# Editing a minibinder against a bacterial kinase

The target is a bacterial kinase: MEAVILIGIQASGKSSFCRDRFYNTHIRINLDMLKTRHREAILVQACLDAQQRFVVDNTNPTPADRARYILPAKENRFRVVGYYFQSVVEDCKRRNAQRQGKQVIPVPGILATHKKLVLPRWDEGFDALYYVKMGANYSFIVKEWNQYSKG

The starting minibinder is: MSRRRYSPERAERIARALREALGFAISDDDPDEARELLRDLRKAIEHMGLVGDLPDLYDAIERALRRLQ

Modelled complex:
């Protein structure tokens, strides 16, 4: 079974990518939708217990944030896949300003998340890592992480 | 036939979690978020093979989705 971890600041394309690639096969875990970490943990545990594929559509900026999902997923023998979304602040601020209604995030929130953002590392427990960039027409370019590993 | 998909304890944990998540969806003030969660729960019950085991829960999810159309 597969646990997908999306990583990136707000308006980096995570939710659109999630809808395009995982809607029919994965349960979406989204803290903004679920409102609390308690509710999030309940749904994640149900997926683990049922061997149900899931995708964590959160910003997940730090290794600690990601470990919240990676550790229990590995313990339950899930394959863990990470997608890091290009997080250029000016691009994301522009895209955020074009959102509708409740989806618009205050810019300080984008900046705060960017400040915390740590590139994913293989030693966090990923079985696969990808880099994602939004292209023209809201298309996505996906590359293997090897081009961006540091260390 | 001797192979069970879930132990009784695991099946109960899954059932309880799905019922709690239904509660989250029904209490959500945003109908678009509620609809999305309800569709995910329906998908989860189907993929987990629990439609026959949890028919009341499955019916409740479908009824809630109809109310949000």
């Amino acid at each position: 079974m597969e646990a997908v971890i999306l990583i990136g600041i707000q308006a980096s394309g995570k939710s659109s990518f999630c809808r395009d690639r995982f809607y029919n096969t994965h349960i979406r875990i989204n803290l903004d939708m679920l409102k609390t970490r308690h509710r999030e943990a309940i749904l994640v545990q149900a997926c683990l217990d049922a061997q149900q594929r899931f995708v964590v559509d959160n910003t997940n900026p730090t290794p600690a944030d990601r470990a919240r999902y990676i550790l229990p997923a590995k313990e339950n023998r899930f394959r863990v896949v990470g997608y890091y979304f290009q997080s250029v602040v000016e691009d994301c601020k522009r895209r955020n300003a074009q959102r509708q209604g409740k989806q618009v995030i205050p810019v300080p929130g984008i900046l705060a998340t960017h400040k915390k953002l740590v590139l994913p590392r293989w030693d966090e427990g990923f079985d696969a890592l990808y880099y994602v960039k939004m292209g023209a027409n809201y298309s996505f370019i996906v590359k293997e992480w090897n081009q961006y590993s540091k260390g | 036939m001797s192979r069970r998909r879930y132990s009784p304890e695991r099946a109960e944990r899954i059932a309880r979690a799905l019922r709690e998540a239904l509660g989250f969806a029904i209490s959500d003030d945003d109908p678009d978020e509620a609809r999305e969660l309800l569709r995910d729960l329906r998908k989860a019950i189907e993929h987990m093979g629990l439609v026959g085991d949890l028919p009341d829960l499955y019916d409740a999810i479908e009824r809630a989705l109809r109310r949000l159309q």

All structures and binding effects here come from modeling and have not been tested experimentally.

## 1. F24E

The binder's F24, in helix 1, rests against the target's R39. Does F24E improve predicted recognition of the target?

No, predicted recognition is far worse, and the starting design remains the parent sequence. The model cannot place this mutant reliably. Glutamate might seem a natural partner for arginine, but the site probably needs the ring's broad, nonpolar surface.

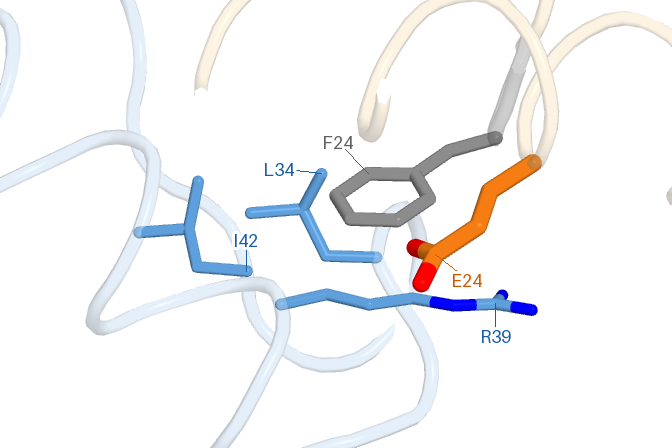
F24E laid onto the parent's pose near L34, R39 and I42, with the old side chain gray, the new one orange and target residues blue. Only one of the repeated predictions is pictured each time, with dashes for its possible hydrogen bonds; only those that persist from model to model count as bonds in the text.

## 2. R10Q

R10, in helix 1, lies against the target's D49. If the budget covers only mutants expected to bind better, does R10Q qualify?

It doesn't; predicted binding goes down. Glutamine only grazes D49, though the binder's H47 picks up a contact with the target's N24. A long, positive side chain likely suits the acidic D49 better.

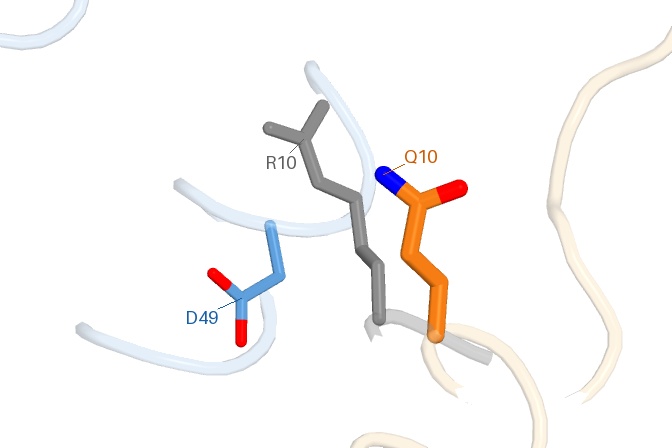
R10Q beside the target's D49.

## 3. A17Y

A17, in helix 1, just brushes the target's I42 and A46. What is the net effect of A17Y on modeled binding?

A large predicted loss. No dependable pose emerges, perhaps because a bulky, rigid ring cannot fit between the binder's helix and the target's.

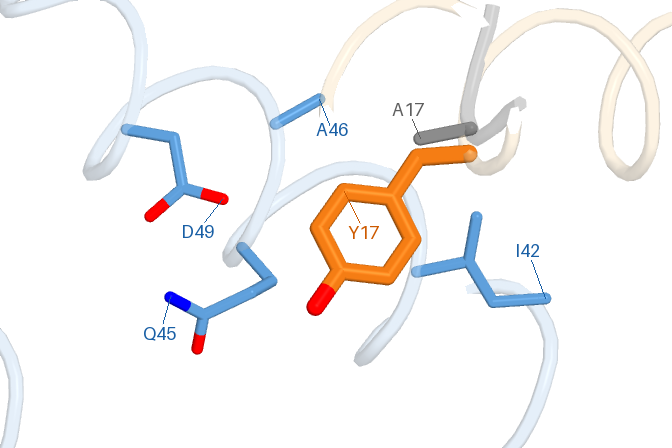
A17Y with the target's I42, Q45, A46 and D49.

## 4. Y6F and L37F

Y6, in the opening loop, touches the target's A50, while L37 in helix 2 sits against its M33 and L34. What do Y6F and L37F together do to predicted binding?

They impair it severely, leaving no convincing pose. One edit removes a hydroxyl and the other adds bulk, and this mutant cannot tell us which matters.

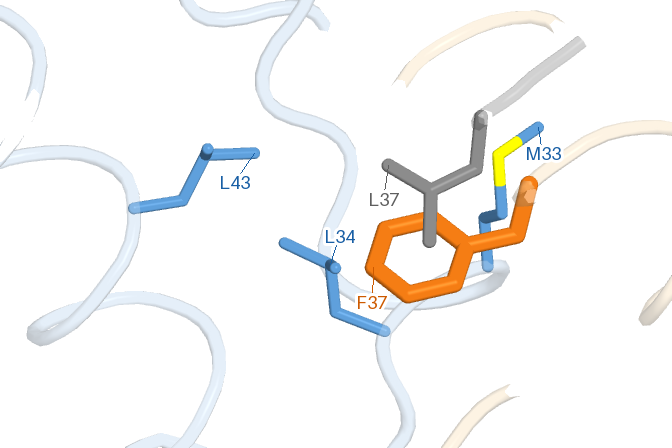
L37F with the target's M33, L34 and L43.

## 5. I14K

I14, in helix 1, nestles against the target's D49 and A50. True or false: I14K is predicted to favor binding.

False; it is predicted to disfavor binding strongly, and the model finds no reliable arrangement. Although D49 offers an opposite charge, lysine probably cannot replace isoleucine's compact, hydrophobic fit.

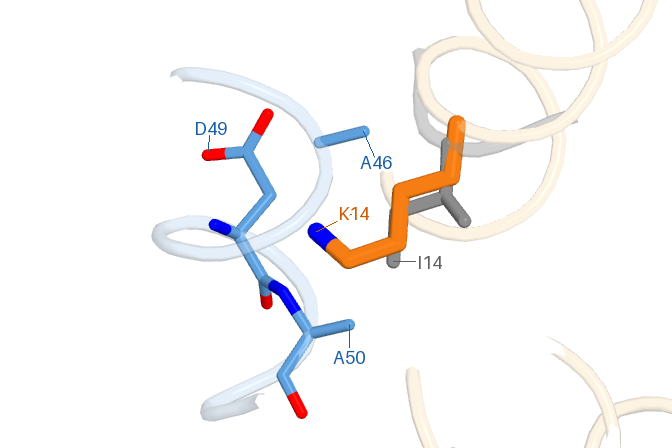
I14K laid onto the parent's pose near the target's A46, D49 and A50.

## 6. R4K and H47M

R4, in the opening loop, has no lasting target contact, and H47 in helix 2 skims the target's N24, T25 and Q52. Is the R4K/H47M mutant expected to bind more tightly than the parent sequence?

Yes, much more tightly in the model, and it becomes the parent sequence. K4 hydrogen-bonds to the target's Q52, while M47 lies along its N24, T25, H26, I27 and Q52. The binder's K43 loses a hydrogen bond to the target's H26 backbone. Flexible methionine may follow this surface better than histidine, though either edit could be responsible.

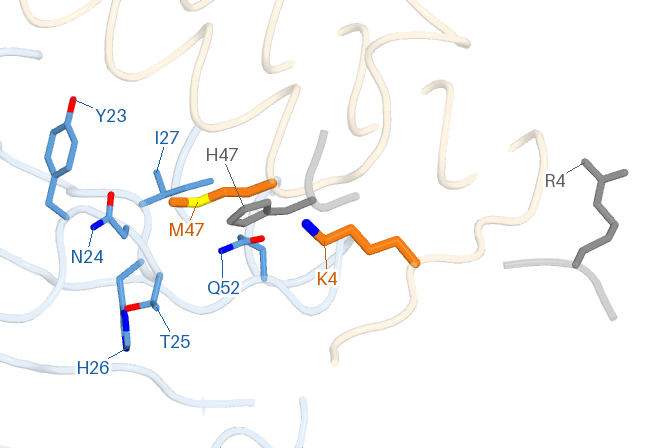
H47M and R4K with the target's Y23 through I27 and Q52.

## 7. R13E and I14M

In helix 1, R13 forms a salt bridge with the target's D49, and I14 contacts D49 and A50. Do R13E and I14M improve modeled recognition?

No, modeled recognition worsens sharply. The binder shifts, leaving E13 grazing the target's I42 and M14 against its A46. The binder's R10 now bridges to D49, but L37, M47 and M48 each lose contacts. Repulsion between E13 and D49 is a plausible cause, as is the altered shape at position 14.

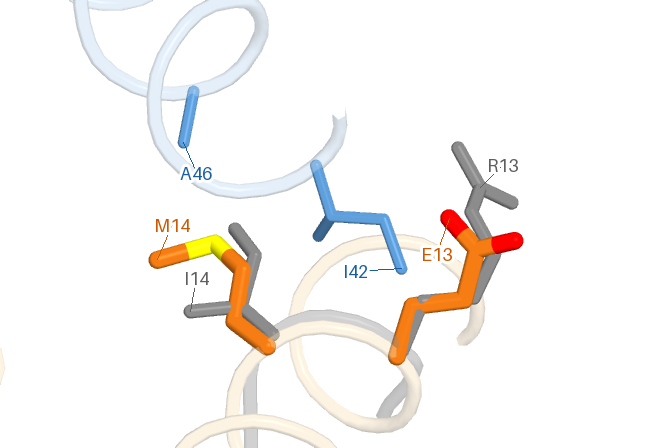
I14M and R13E near the target's I42 and A46, with the old binder laid onto the new pose.

## 8. L37I and K43P

In helix 2, L37 contacts the target's M33 and L34, and K43 leans on its Y23 and hydrogen-bonds to that residue's backbone. Do L37I and K43P qualify as a predicted improvement?

They don't; predicted binding collapses, with no trustworthy pose. Proline inside a helix is the natural suspect because it breaks backbone hydrogen bonding, but isoleucine's different branching could also contribute.

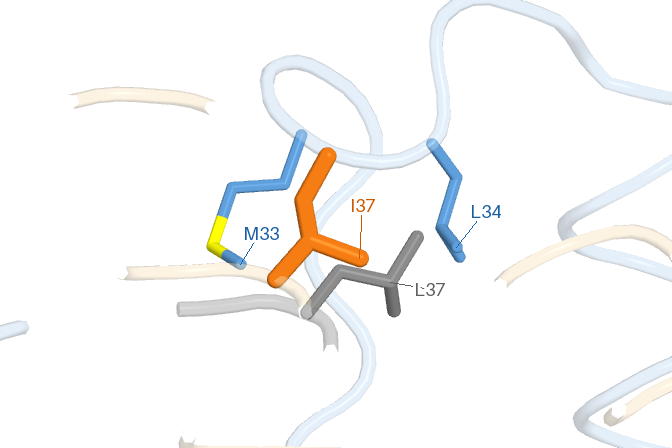
L37I beside the target's M33 and L34.

## 9. A21L

A21, in helix 1, makes no consistent contact with the target. What is the net effect of A21L on computed binding?

A net predicted gain, so A21L joins the parent sequence. Leucine reaches the target's R39, I42 and L43, likely filling hydrophobic space that alanine leaves empty. The binder's E20 also gains a hydrogen bond to the target's H38, and its F24 now touches L34 and K35, while its L37 lets go of L34.

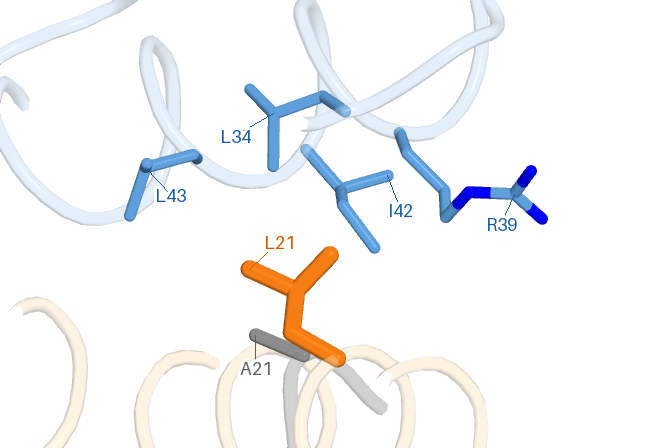
A21L with the target's L34, R39, I42 and L43.

## 10. I14P and F24W

I14 sits against the target's D49 and A50, and F24 spans its L34, K35 and R39. What are I14P and F24W expected to do to binding?

They are expected to impair it greatly. P14 keeps only D49, W24 keeps only R39, and the binder's L21 slips off the target's I42. Proline may distort helix 1, tryptophan may be too large, or both.

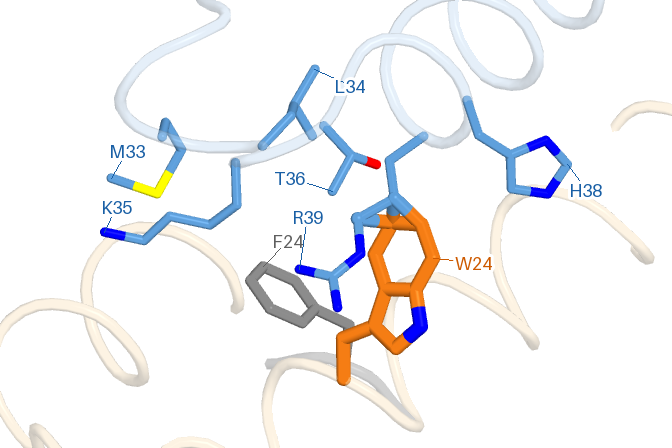
F24W with the target's M33, L34, K35, T36, H38 and R39.

## 11. L21F and E36Q

L21 contacts the target's R39, I42 and L43, while E36 in helix 2 touches its M33 and forms a salt bridge with its R28. True or false: L21F with E36Q would favor binding in the model.

False; modeled binding is far weaker. F21 touches L34 and L43 instead, and the binder's F24 loses the target's L34 and K35. Q36 keeps M33 but gives up the salt bridge. The new ring may crowd its neighbor, though the two edits cannot be separated.

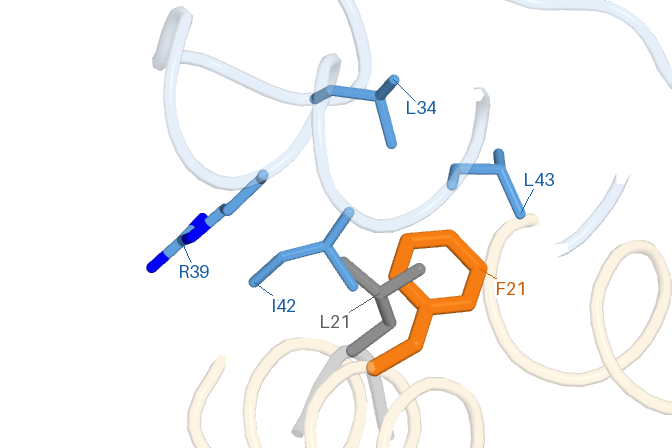
L21F with the target's L34, R39, I42 and L43.

## 12. F24M

F24 covers the target's L34, K35 and R39. Is the F24M mutant predicted to bind more tightly than the parent sequence?

No, predicted binding is weaker. Methionine retains L34 and R39 but misses K35. Hydrophobicity alone seems insufficient here, and a flat ring may lie better along the target's long side chains.

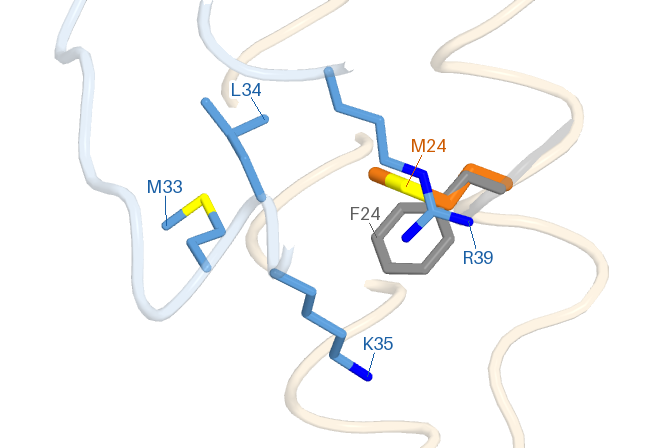
F24M with the target's M33, L34, K35 and R39.

## 13. E20S and F24L

E20, in helix 1, hydrogen-bonds to the target's H38 and touches its I42, while F24 meets its L34, K35 and R39. Do E20S and F24L improve predicted recognition?

No, predicted recognition worsens. Serine loses the hydrogen bond and scarcely reaches I42, and leucine holds only R39. Both smaller side chains cover less of the target, so either could explain the decline.

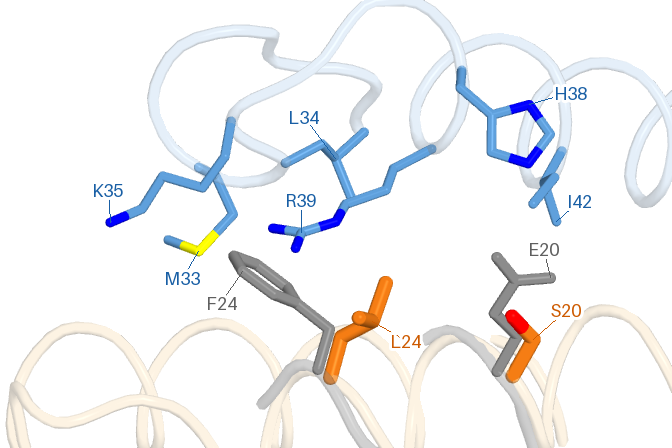
F24L and E20S with the target's M33, L34, K35, H38, R39 and I42.

## 14. F24Y and D40V

F24 lies across the target's L34, K35 and R39, and D40 in helix 2 rests on its M33. Do F24Y and D40V earn a place in a budget reserved for predicted gains?

They do; predicted binding goes up, and both enter the parent sequence. Y24 touches only R39, and V40 stays on M33. The binder's D28 gains a salt bridge to the target's K35 and its L37 regains L34, while its E20 and K43 lose hydrogen bonds. Valine plausibly suits a nonpolar methionine neighbor better than aspartate does, but the credit cannot be divided.

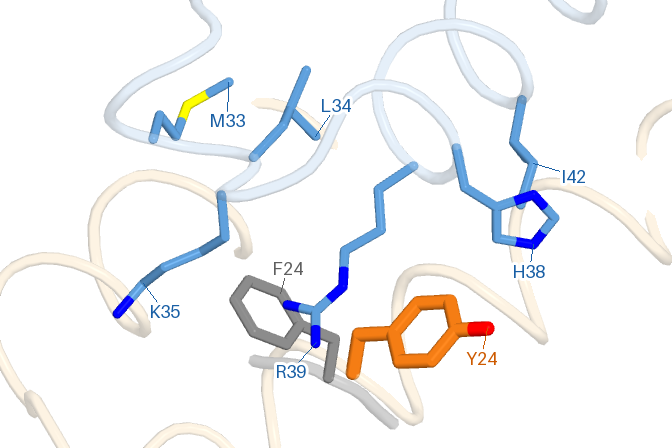
F24Y with the target's M33, L34, K35, H38, R39 and I42.

## 15. A17K and L37F

A17 lightly touches the target's I42 and A46, and L37 contacts its M33 and L34. What is the net predicted effect of A17K with L37F?

Essentially none, so the parent sequence stays. K17 runs along the target's I42, Q45 and A46 and forms a salt bridge with D49, but the binder's R13 loses its own bridge there, perhaps an even trade. F37 keeps both of leucine's partners, so phenylalanine is tolerable in this setting.

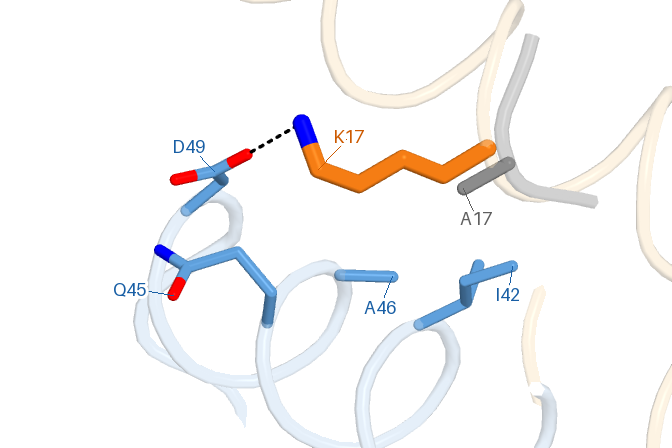
A17K with the target's I42, Q45, A46 and D49.

## 16. Y24F and D28N

Y24 rests on the target's R39, and D28, in the loop between helices, forms a salt bridge with its K35. What do Y24F and D28N do to modeled binding?

They leave modeled binding about the same, and neither is kept. N28 makes no lasting contact, while F24 recovers L34 and K35. Either these changes offset each other, or the hydroxyl and the salt bridge both matter little.

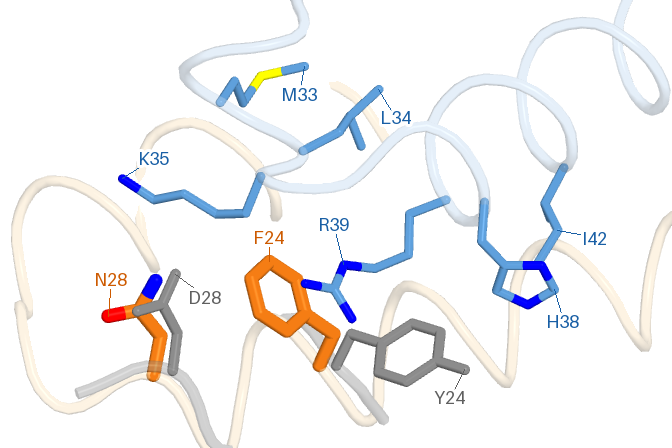
Y24F and D28N with the target's M33, L34, K35, H38, R39 and I42.

## 17. A44Y

A44, in helix 2, sits against the target's I27. True or false: A44Y is expected to favor binding.

False; it is expected to disfavor binding. Tyrosine keeps I27, adds A46, C47 and Q52, and hydrogen-bonds to the A46 backbone. However, the binder's K4, M47 and M48 each lose a contact, suggesting that the ring makes room at its neighbors' expense.

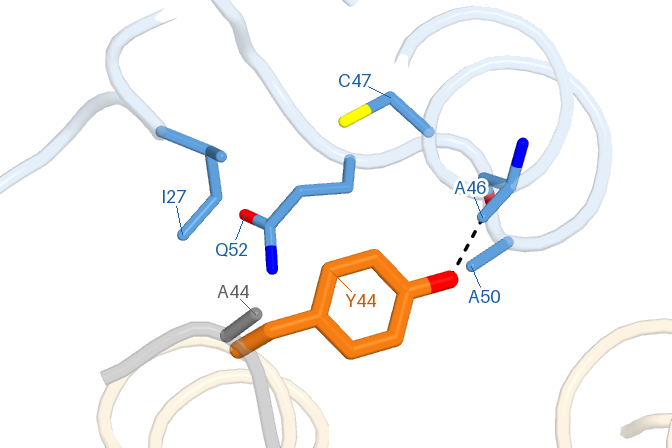
A44Y with the target's I27, A46, C47, A50 and Q52.

## 18. L21T and E36L

L21 meets the target's R39, I42 and L43, while E36 pairs with its R28 and touches its M33. Does the L21T/E36L mutant bind more tightly in the model?

No, modeled binding is essentially unchanged, and the parent sequence stands. T21 only skims L34 and I42, L36 keeps M33, and the salt bridges from binder positions 28 and 36 disappear. The contacts do not explain why these losses cost so little.

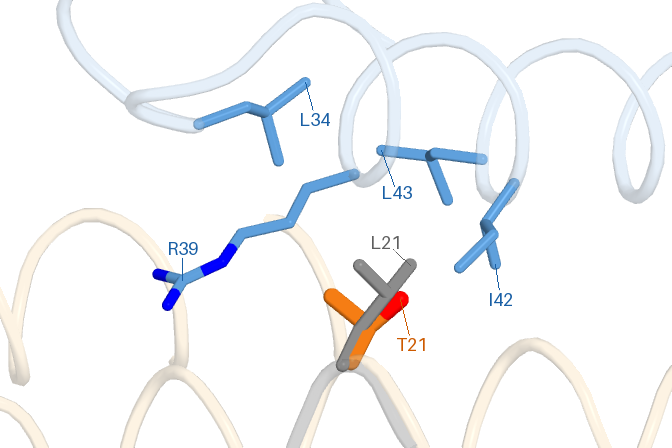
L21T with the target's L34, R39, I42 and L43.

## 19. D32Y and L37M

In helix 2, D32 grazes the target's K102, and L37 lies against its M33 and L34. Do D32Y and L37M improve computed recognition?

No; computed recognition is unaffected, and the edits are dropped. Y32 merely brushes the target's Q103, M37 preserves leucine's contacts, and the binder's E36 loses its bridge to the target's R28. Position 32 seems peripheral, and methionine appears an adequate substitute at 37.

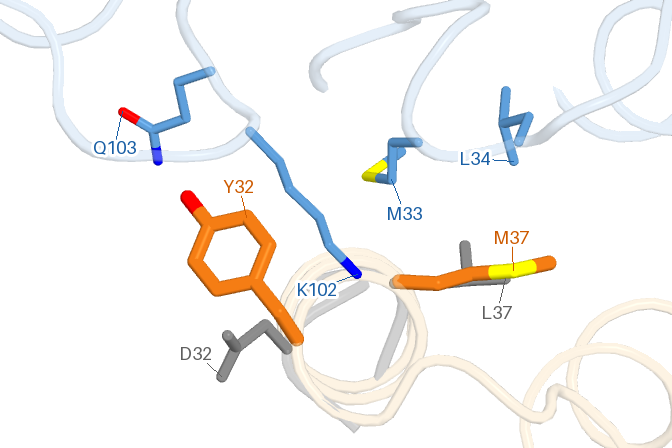
L37M and D32Y with the target's M33, L34, K102 and Q103.

## What this target wants from a binder

The best design is mutant 14, carrying R4K, A21L, F24Y, D40V and H47M. It has a confidently modeled interface and is predicted to bind far better than the starting design.

Its sequence is: MSRKRYSPERAERIARALRELLGYAISDDDPDEARELLRVLRKAIEMMGLVGDLPDLYDAIERALRRLQ

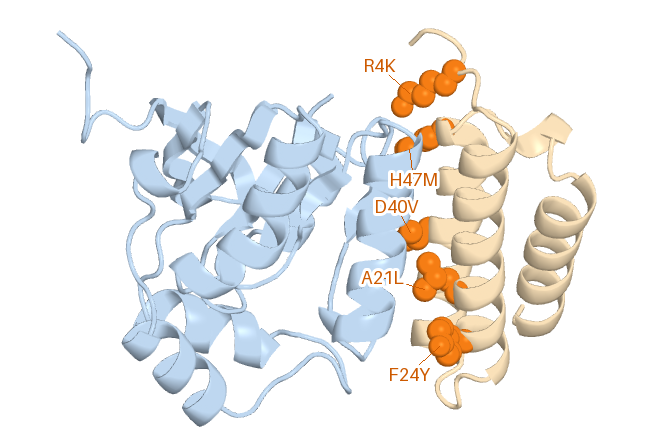
The final complex, with the target pale blue, the binder pale orange and side chains that differ from the start as orange spheres.

On the binder's helix 1, the predictions favor arginines at 10 and 13 facing the target's D49, with isoleucine at 14 against D49 and A50. Leucine beats alanine at 21, beside the target's I42 and L43, although threonine passes when paired with E36L. Position 24 does best with phenylalanine or tyrosine against the target's R39.

On helix 2, they favor nonpolar side chains at 37 and 40 near the target's M33, a small residue at 44 against its I27, and methionine at 47 along its N24 to H26 loop. The binder's M48 also covers the target's A46, C47, A50 and Q52. The support for V40, M47 and the opening loop's K4 comes from paired edits.

The predictions discourage lysine at 14, glutamate or methionine at 24, and tyrosine at 17 or 44. Helix prolines and glutamate at 13 are also suspect, though never tried alone. Salt bridges from 28 and 36 appear expendable, and extra contacts may be no help when they displace existing ones.